Scientist: The target is a BON domain-containing protein from Burkholderiaceae, possibly just one domain of it, and the binder is a nanobody.

Target: MSTAKSASQVPTSKSADRALQKRVRAALTKAKDVTASNITVRAHGGAVILEGSVPDQDDIDKAAAVAKGVSGVTSVKNVLTVRSPGQ

Starting nanobody: QVQLQESGGGLVQAGGSLRLSCAASGTLSSNNYMGWYRQAPGKERELVASISTGGRTIYADSVKGRFTISRDNAKNTVYLQMNSLKPEDTAVYYCAVDFRTGSGGTLIYFYWGQGTQVTVSS

Predicted complex (target, then binder):
């Protein structure tokens, strides 16, 4: 039997959102196989948005995989793009 | 709903091997990652390895060359072969599967297993 958490019970506050953003950013920076310098992290009530650019396609999926492991993340919207070499 | 069942954990001596399995039931998105995360006491849960339906793999630096992830798409099952185990690999290992939706598959939800204990003694 699966356990489901009611979405209406998840607290949302600006300070909790900012704390989650910082923890996700820390995880991305610690993951040495993800180039996080051009990634912006936004959070709202456990929903995380990854915006910006990464040097290659593999980093797009790696960034989402890293963010997914952070406590309190319930979804990831992955809108990262690949930065073209030489542009 | 998706349910995940992990198996294969246990106690093993350093240098040993274990193979974890995780079977998913329910409806999955046509493109997804299945994978393994681990959490040691007092630490954040961290990615170990993940694999897409197309076979693309992601590994944490700490396990590269020692662990191999694979999947059987017909059985919706992911496997983690763990070789050359070290005491620092001791953790609860959680299976996870993502569910990708939205335009271009950019919105990702996840389901987690209940975890299986791996203990590596020196």
């Amino acid at each position: 039997m699966s356990t489901a958490k009611s979405a209406s019970q998840v607290p949302t506050s600006k300070s909790a959102d900012r704390a989650l953003q910082k923890r996700v950013r820390a995880a991305l920076t610690k993951a040495k196989d993800v180039t996080a310098s051009n990634i912006t992290v936004r959070a709202h009530g456990g929903a995380v948005i990854l915006e910006g650019s990464v040097p290659d396609q593999d980093d797009i999926d790696k960034a989402a995989a890293v963010a997914k492991g952070v406590s309190g993340v319930t979804s990831v919207k992955n809108v990262l793009t690949v930065r073209s070499p030489g542009q | 709903q998706v349910q995940l069942q992990e198996s294969g954990g246990g106690l093993v001596q350093a240098g040993g091997s274990l193979r974890l399995s995780c079977a998913a039931s329910g409806t999955l998105s046509s493109n997804n990652y299945m994978g393994w995360y681990r959490q040691a006491p007092g630490k954040e849960r961290e990615l170990v390895a993940s694999i897409s339906t197309g076979g693309r793999t992601i590994y944490a630096d700490s396990v590269k060359g020692r662990f191999t992830i694979s999947r059987d798409n017909a059985k919706n099952t992911v496997y983690l072969q763990m070789n050359s185990l070290k005491p620092e690999d001791t953790a609860v290992y959680y299976c996870a599967v993502d569910f990708r939706t939205g335009s271009g598959g950019t919105l990702i939800y996840f389901y987690w297993g209940q975890g299986t204990q791996v203990t590596v003694s020196s």

Where is the site?

Colleague: Mainly along the target's helix carrying D61, A65 and K68, and the neighbouring strand from S75 to N78. Numbering is sequential along each chain, not an antibody scheme. All structures and outcomes here are model predictions, untested by experiment.

Scientist: The first step is D98Y in the binder's CDR3, where the aspartate grazes target K68. Would that be an upgrade for binding?

Colleague: No, a large predicted downgrade, with no reliable pose. Tyrosine may be too bulky, or the negative charge may be missed.

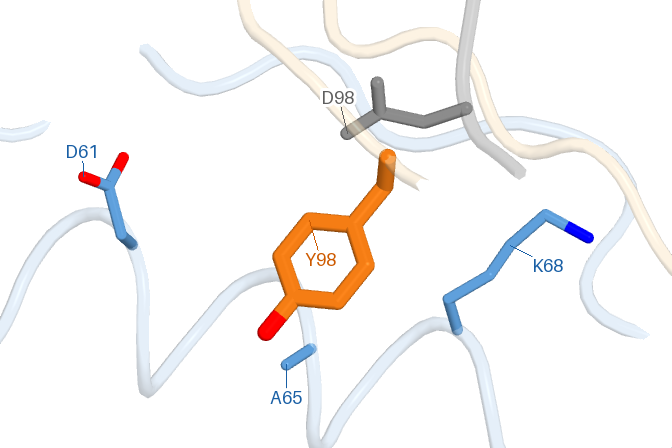
D98Y near target D61, A65 and K68, with the old side chain gray, the new one orange and target residues blue. Here and below, any dashes link polar atoms that lie close in one sampled model; the text follows the consensus of the predictions, so the two can differ.

Scientist: Tell me if D98T, a smaller replacement beside target K68, compromises binding.

Colleague: Yes, predicted binding is badly compromised, again without a trustworthy pose. That points to charge more than bulk.

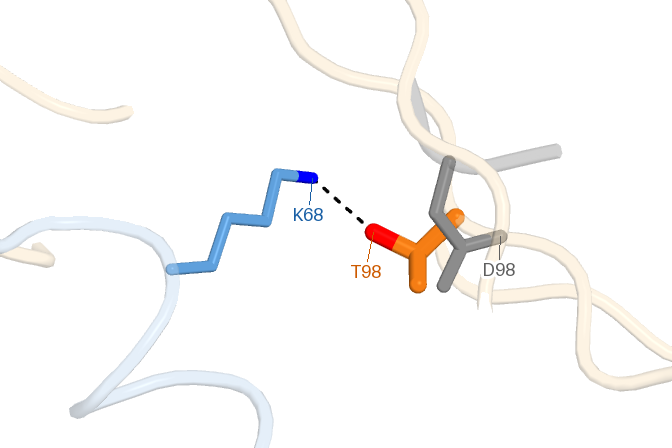
D98T with target K68.

Scientist: Binder Y33, in CDR1, packs against and hydrogen-bonds to target D61. Would Y33T be considered affinity-maturing?

Colleague: Yes, it matures predicted affinity and becomes the running best. Threonine makes no steady contact, but binder Y37 trades its hydrogen bond to target A65's backbone for one to K68. Binder E44 gains packing on target V70, and binder R45 a backbone hydrogen bond with target G69, though some packing is lost elsewhere. Removing the ring may let the framework settle more favorably.

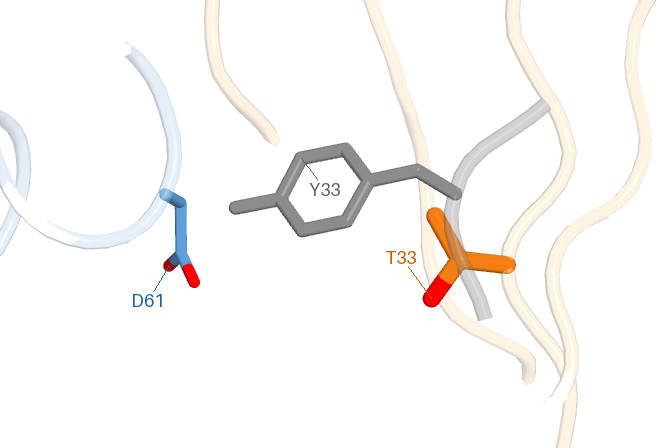
Y33T with target D61.

Scientist: Binder F110, in CDR3, packs on target K68, V73, T74 and S75. What is the expected affinity change for F110T?

Colleague: A decrease. Threonine keeps only target K68, probably because it is too short to span helix and strand.

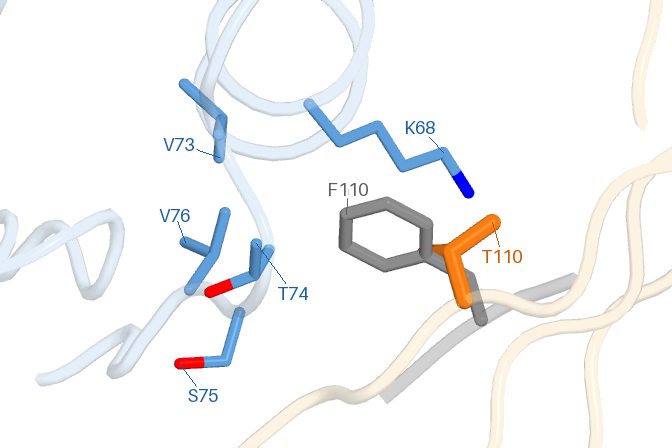
F110T with target K68 and V73 to V76.

Scientist: In the running best, binder D98 now packs on target K68 and forms a salt bridge. Is D98Y something I'd regret ordering here?

Colleague: Probably; predicted binding gets far worse, and no dependable pose emerges. A neutral ring cannot replace that charge pairing.

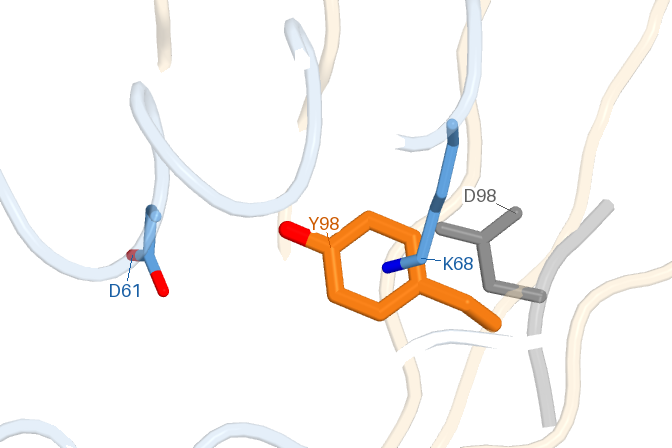
D98Y with target D61 and K68.

Scientist: Binder I108, in CDR3, makes a backbone-to-backbone hydrogen bond with target V76. Would swapping in I108V be an upgrade?

Colleague: No, a predicted downgrade. The hydrogen bond survives, so the contacts don't explain the loss.

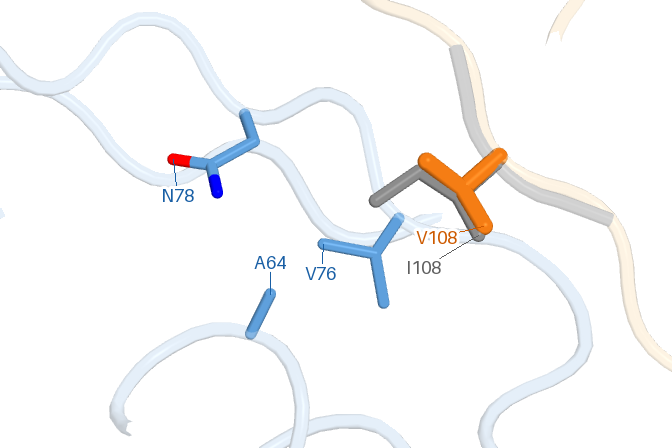
I108V with target A64, V76 and N78.

Scientist: Binder Y59, in CDR2, only brushes target K62. Tell me if Y59M compromises binding.

Colleague: No, predicted binding is intact, about level with the running best, which stays. Methionine just brushes target D33 instead, suggesting a peripheral position.

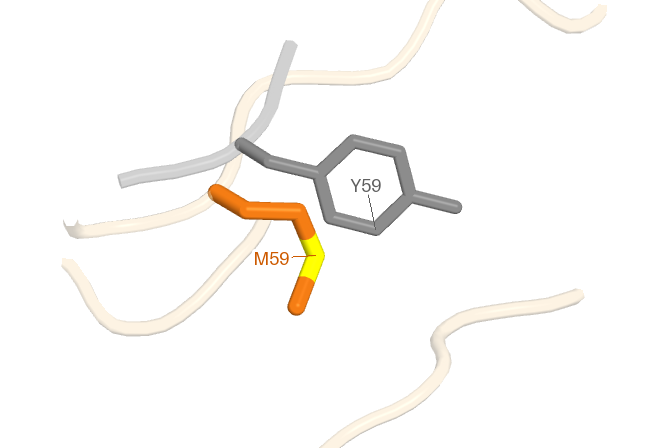
Y59M, with no target residue close enough to draw.

Scientist: Binder A96, at the base of CDR3, hardly reaches target K68. Would A96S be affinity-maturing?

Colleague: Yes, predicted affinity improves, and it joins Y33T in the running best. The serine hydrogen-bonds to target K68, while binder Y37 loses its own bond to that lysine. A small hydroxyl here may be the better-placed partner.

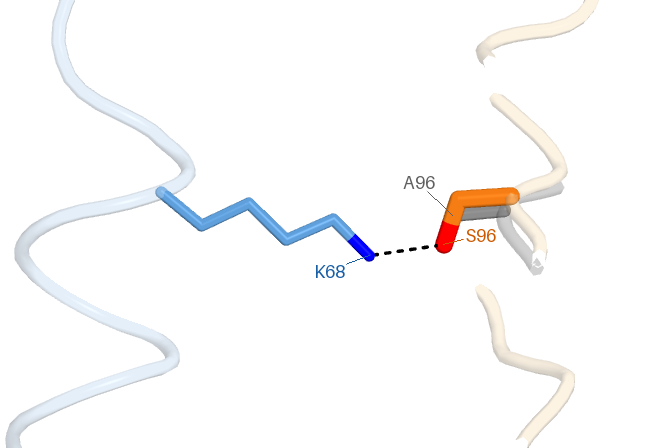
A96S with target K68.

Scientist: What is the expected affinity change for F110Y, where the binder's ring lies on target K68 and V73 to S75?

Colleague: None to speak of, so phenylalanine stays. Tyrosine packs on target K68, T74 and S75 and hydrogen-bonds to the backbone of V73 and S75. The ring seems to do the work, with the new bonds perhaps only repaying the cost of removing water from a hydroxyl.

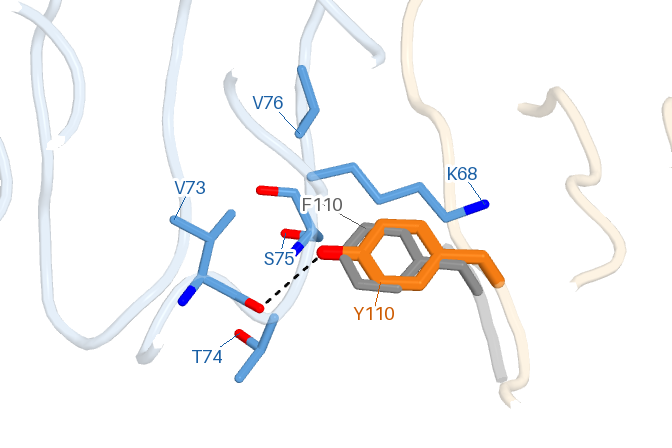
F110Y with target K68 and V73 to V76.

Scientist: Binder I108 still pairs with target V76's backbone. With S96 in place, would I regret ordering I108V?

Colleague: Probably; predicted binding gets worse again, with that bond still present. Isoleucine's extra carbon may help support the loop, but that is a guess.

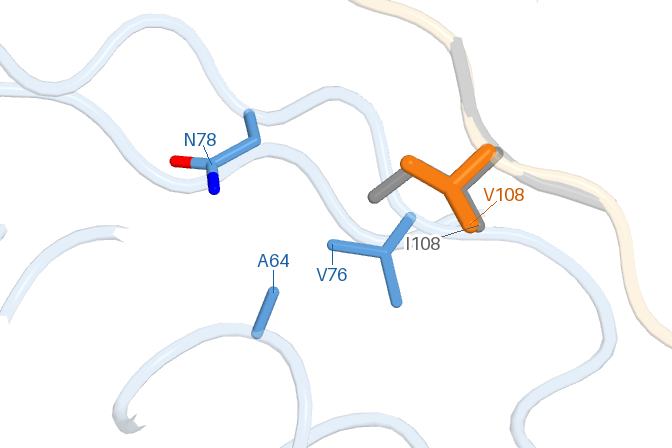
I108V with target A64, V76 and N78.

Scientist: Suppose someone swapped in F110P, replacing the ring that bridges target K68 and V73 to S75. Would that be an upgrade?

Colleague: No, a predicted downgrade. Proline touches only target K68, and binder E44 and R45 lose their hold on target V70 and G69. New contacts, including a salt bridge from binder K64 to target D33, apparently cannot make up for the missing aromatic surface.

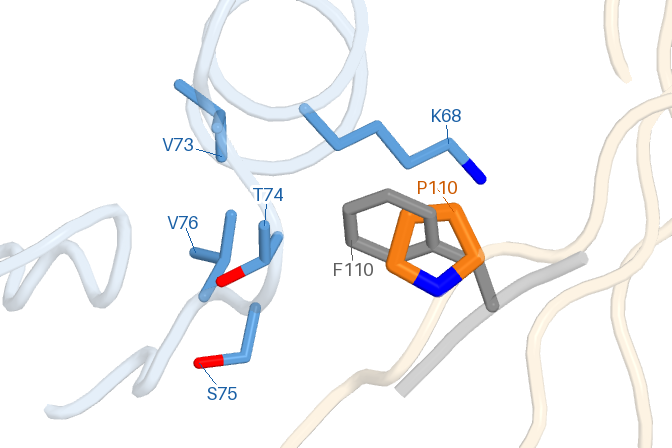
F110P with target K68 and V73 to V76.

Scientist: Binder T106, in CDR3, packs on target N78 and V79 and pairs with N78's backbone. Tell me if T106E compromises binding.

Colleague: No, predicted binding holds about level, and threonine stays. Glutamate packs on target K77 and V79 and keeps the backbone bond, which is probably what matters.

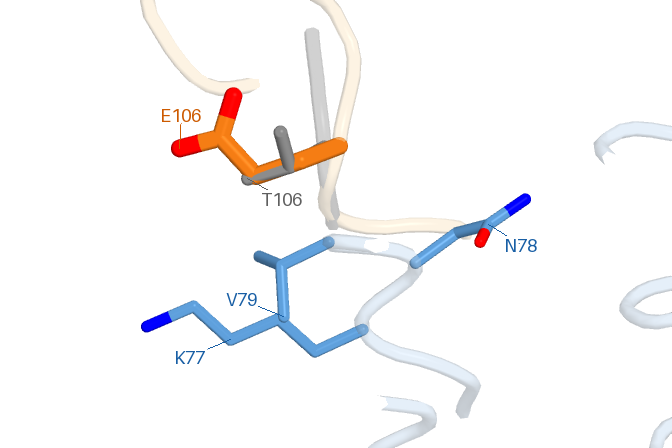
T106E with target K77, N78 and V79.

Scientist: Would F110L, putting an aliphatic side chain where the binder's ring covers target K68 and V73 to S75, be affinity-maturing?

Colleague: No, it erodes predicted affinity severely. Leucine reaches only target K68, and binder S96 and W112 lose their contacts with that lysine. Hydrophobicity alone seems insufficient without a broad, flat ring.

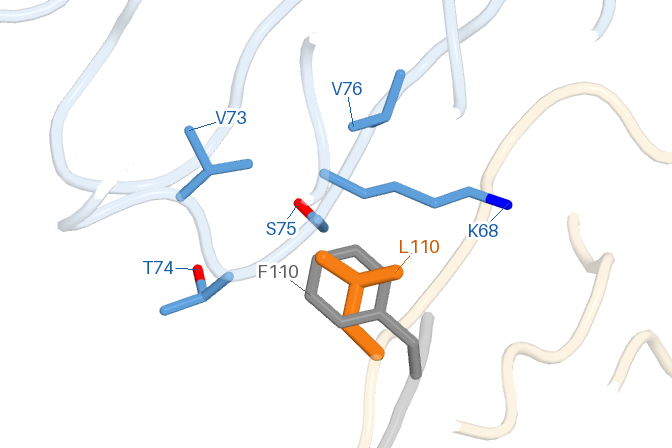
F110L with target K68 and V73 to V76.

Scientist: What is the expected affinity change for D98G, which removes the binder's salt-bridge partner for target K68?

Colleague: A large decrease. Glycine scarcely meets that lysine, though binder Y37 regains its bond to target A65's backbone. Glycine adds no bulk, so the missing carboxylate is the likely cause.

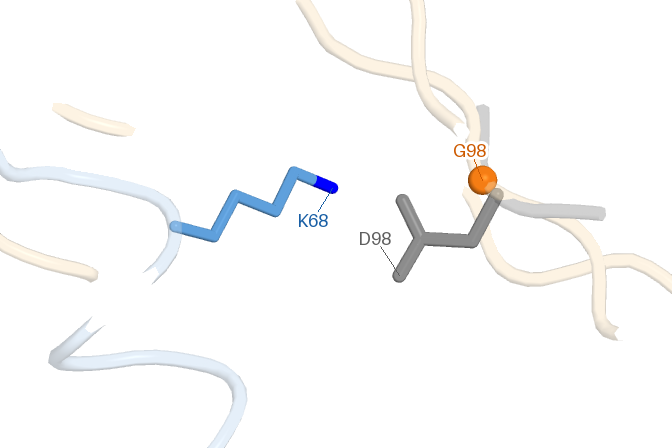
D98G with target K68.

Scientist: Is F110V, again replacing the ring on target K68 and V73 to S75, something I'd regret ordering?

Colleague: Probably; predicted binding gets far worse. Valine packs on target K68 and gains a backbone bond with T74, but the strand packing goes, as do binder E44's and R45's contacts with target V70 and G69. A backbone bond seems a poor exchange for the ring.

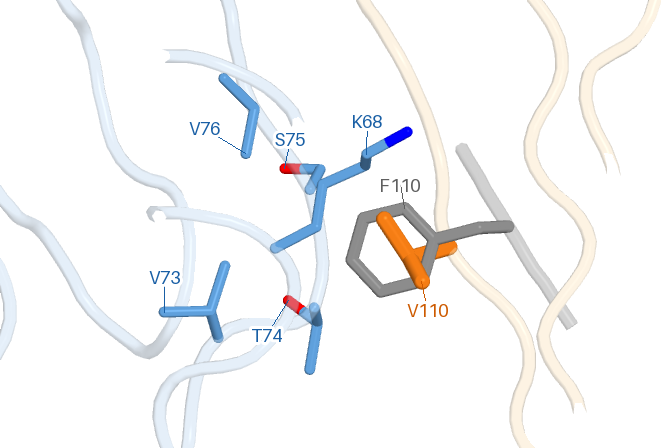
F110V with target K68 and V73 to V76.

Scientist: Suppose F110N put an amide against that patch, target K68 and V73 to S75. Would that be an upgrade?

Colleague: No, a large predicted downgrade. Asparagine retains only target K68, and binder E44 loses its salt bridge with target R23. The amide is flat, but presumably too small and polar.

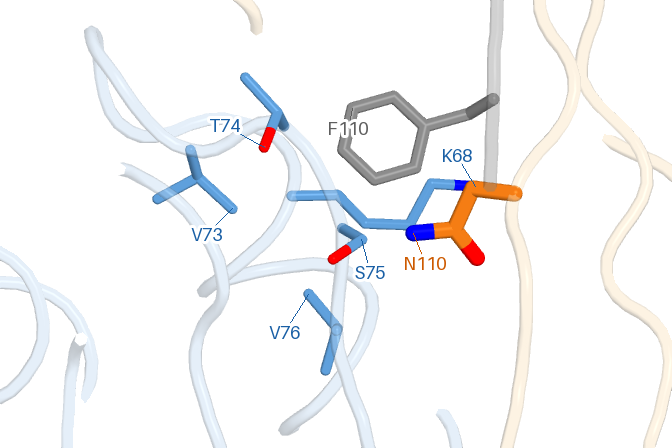
F110N with target K68 and V73 to V76.

Scientist: Binder L107, in CDR3, packs on target K77. Tell me if L107F compromises binding.

Colleague: No, predicted binding is about the same, and leucine stays. Phenylalanine rests on target S75 instead, apparently trading one contact for a comparable one.

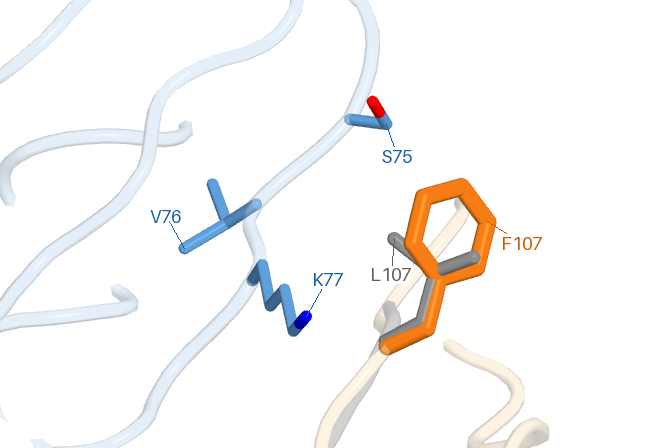
L107F with target S75, V76 and K77.

Scientist: Would D98R, reversing the binder's charge at the salt bridge with target K68, be affinity-maturing?

Colleague: No, predicted affinity drops steeply, and the pose becomes unreliable. Arginine likely repels the lysine, besides lacking the carboxylate like every other replacement here.

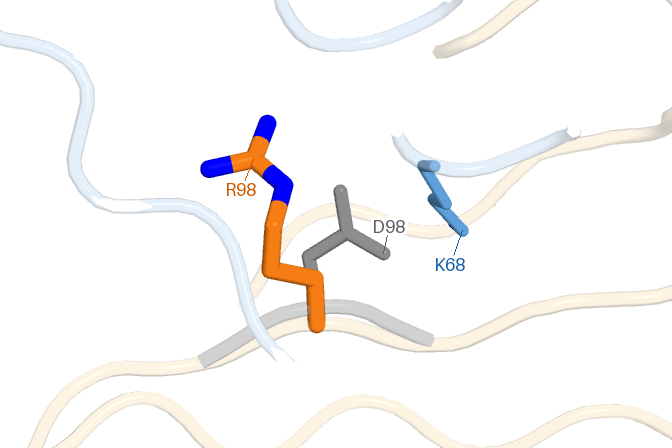
D98R laid onto the earlier design's pose, with target K68.

Scientist: What is the expected affinity change for T106S, where the binder's threonine packs on target N78 and V79 and bonds to N78's backbone?

Colleague: None to speak of, so it isn't carried forward. Serine loses the packing but keeps the backbone bond, again suggesting that the side chain is secondary.

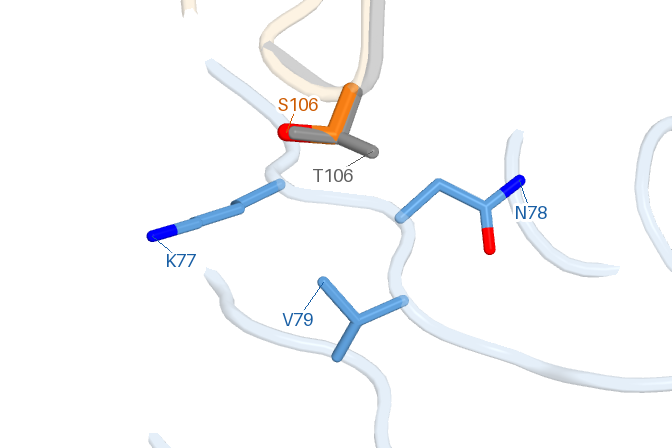
T106S with target K77, N78 and V79.

Scientist: Which design comes out best overall?

Colleague: The one with Y33T and A96S, predicted to bind better than the start, with a confidently modelled interface.

Final nanobody: QVQLQESGGGLVQAGGSLRLSCAASGTLSSNNTMGWYRQAPGKERELVASISTGGRTIYADSVKGRFTISRDNAKNTVYLQMNSLKPEDTAVYYCSVDFRTGSGGTLIYFYWGQGTQVTVSS

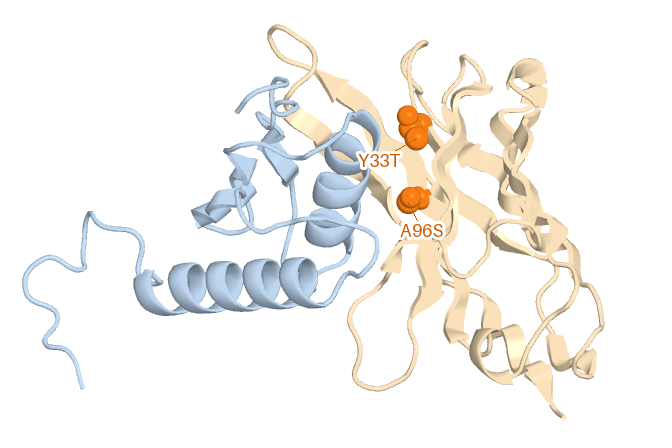
The final complex, with the target pale blue, the binder pale orange and the side chains changed by Y33T and A96S as orange spheres.

Scientist: So what does this target want from a binder?

Colleague: The predictions favor surrounding target K68 with an aspartate at binder 98, a serine at 96 and an aromatic ring at 110, phenylalanine or tyrosine, that also reaches target V73 to S75. They favor threonine over tyrosine at binder 33 and isoleucine over valine at 108.

Binder 106 and 108 pair backbone to backbone with the target's strand. Binder R56 and R100 meet target D61, E44 meets target R23, and Y37, R45 and L47 lie on the helix, though no substitution probes these six. Binder 59, 106 and 107 tolerate the changes tried, without gain. Above all, the predictions argue against losing the negative charge at binder 98 or the aromatic ring at 110.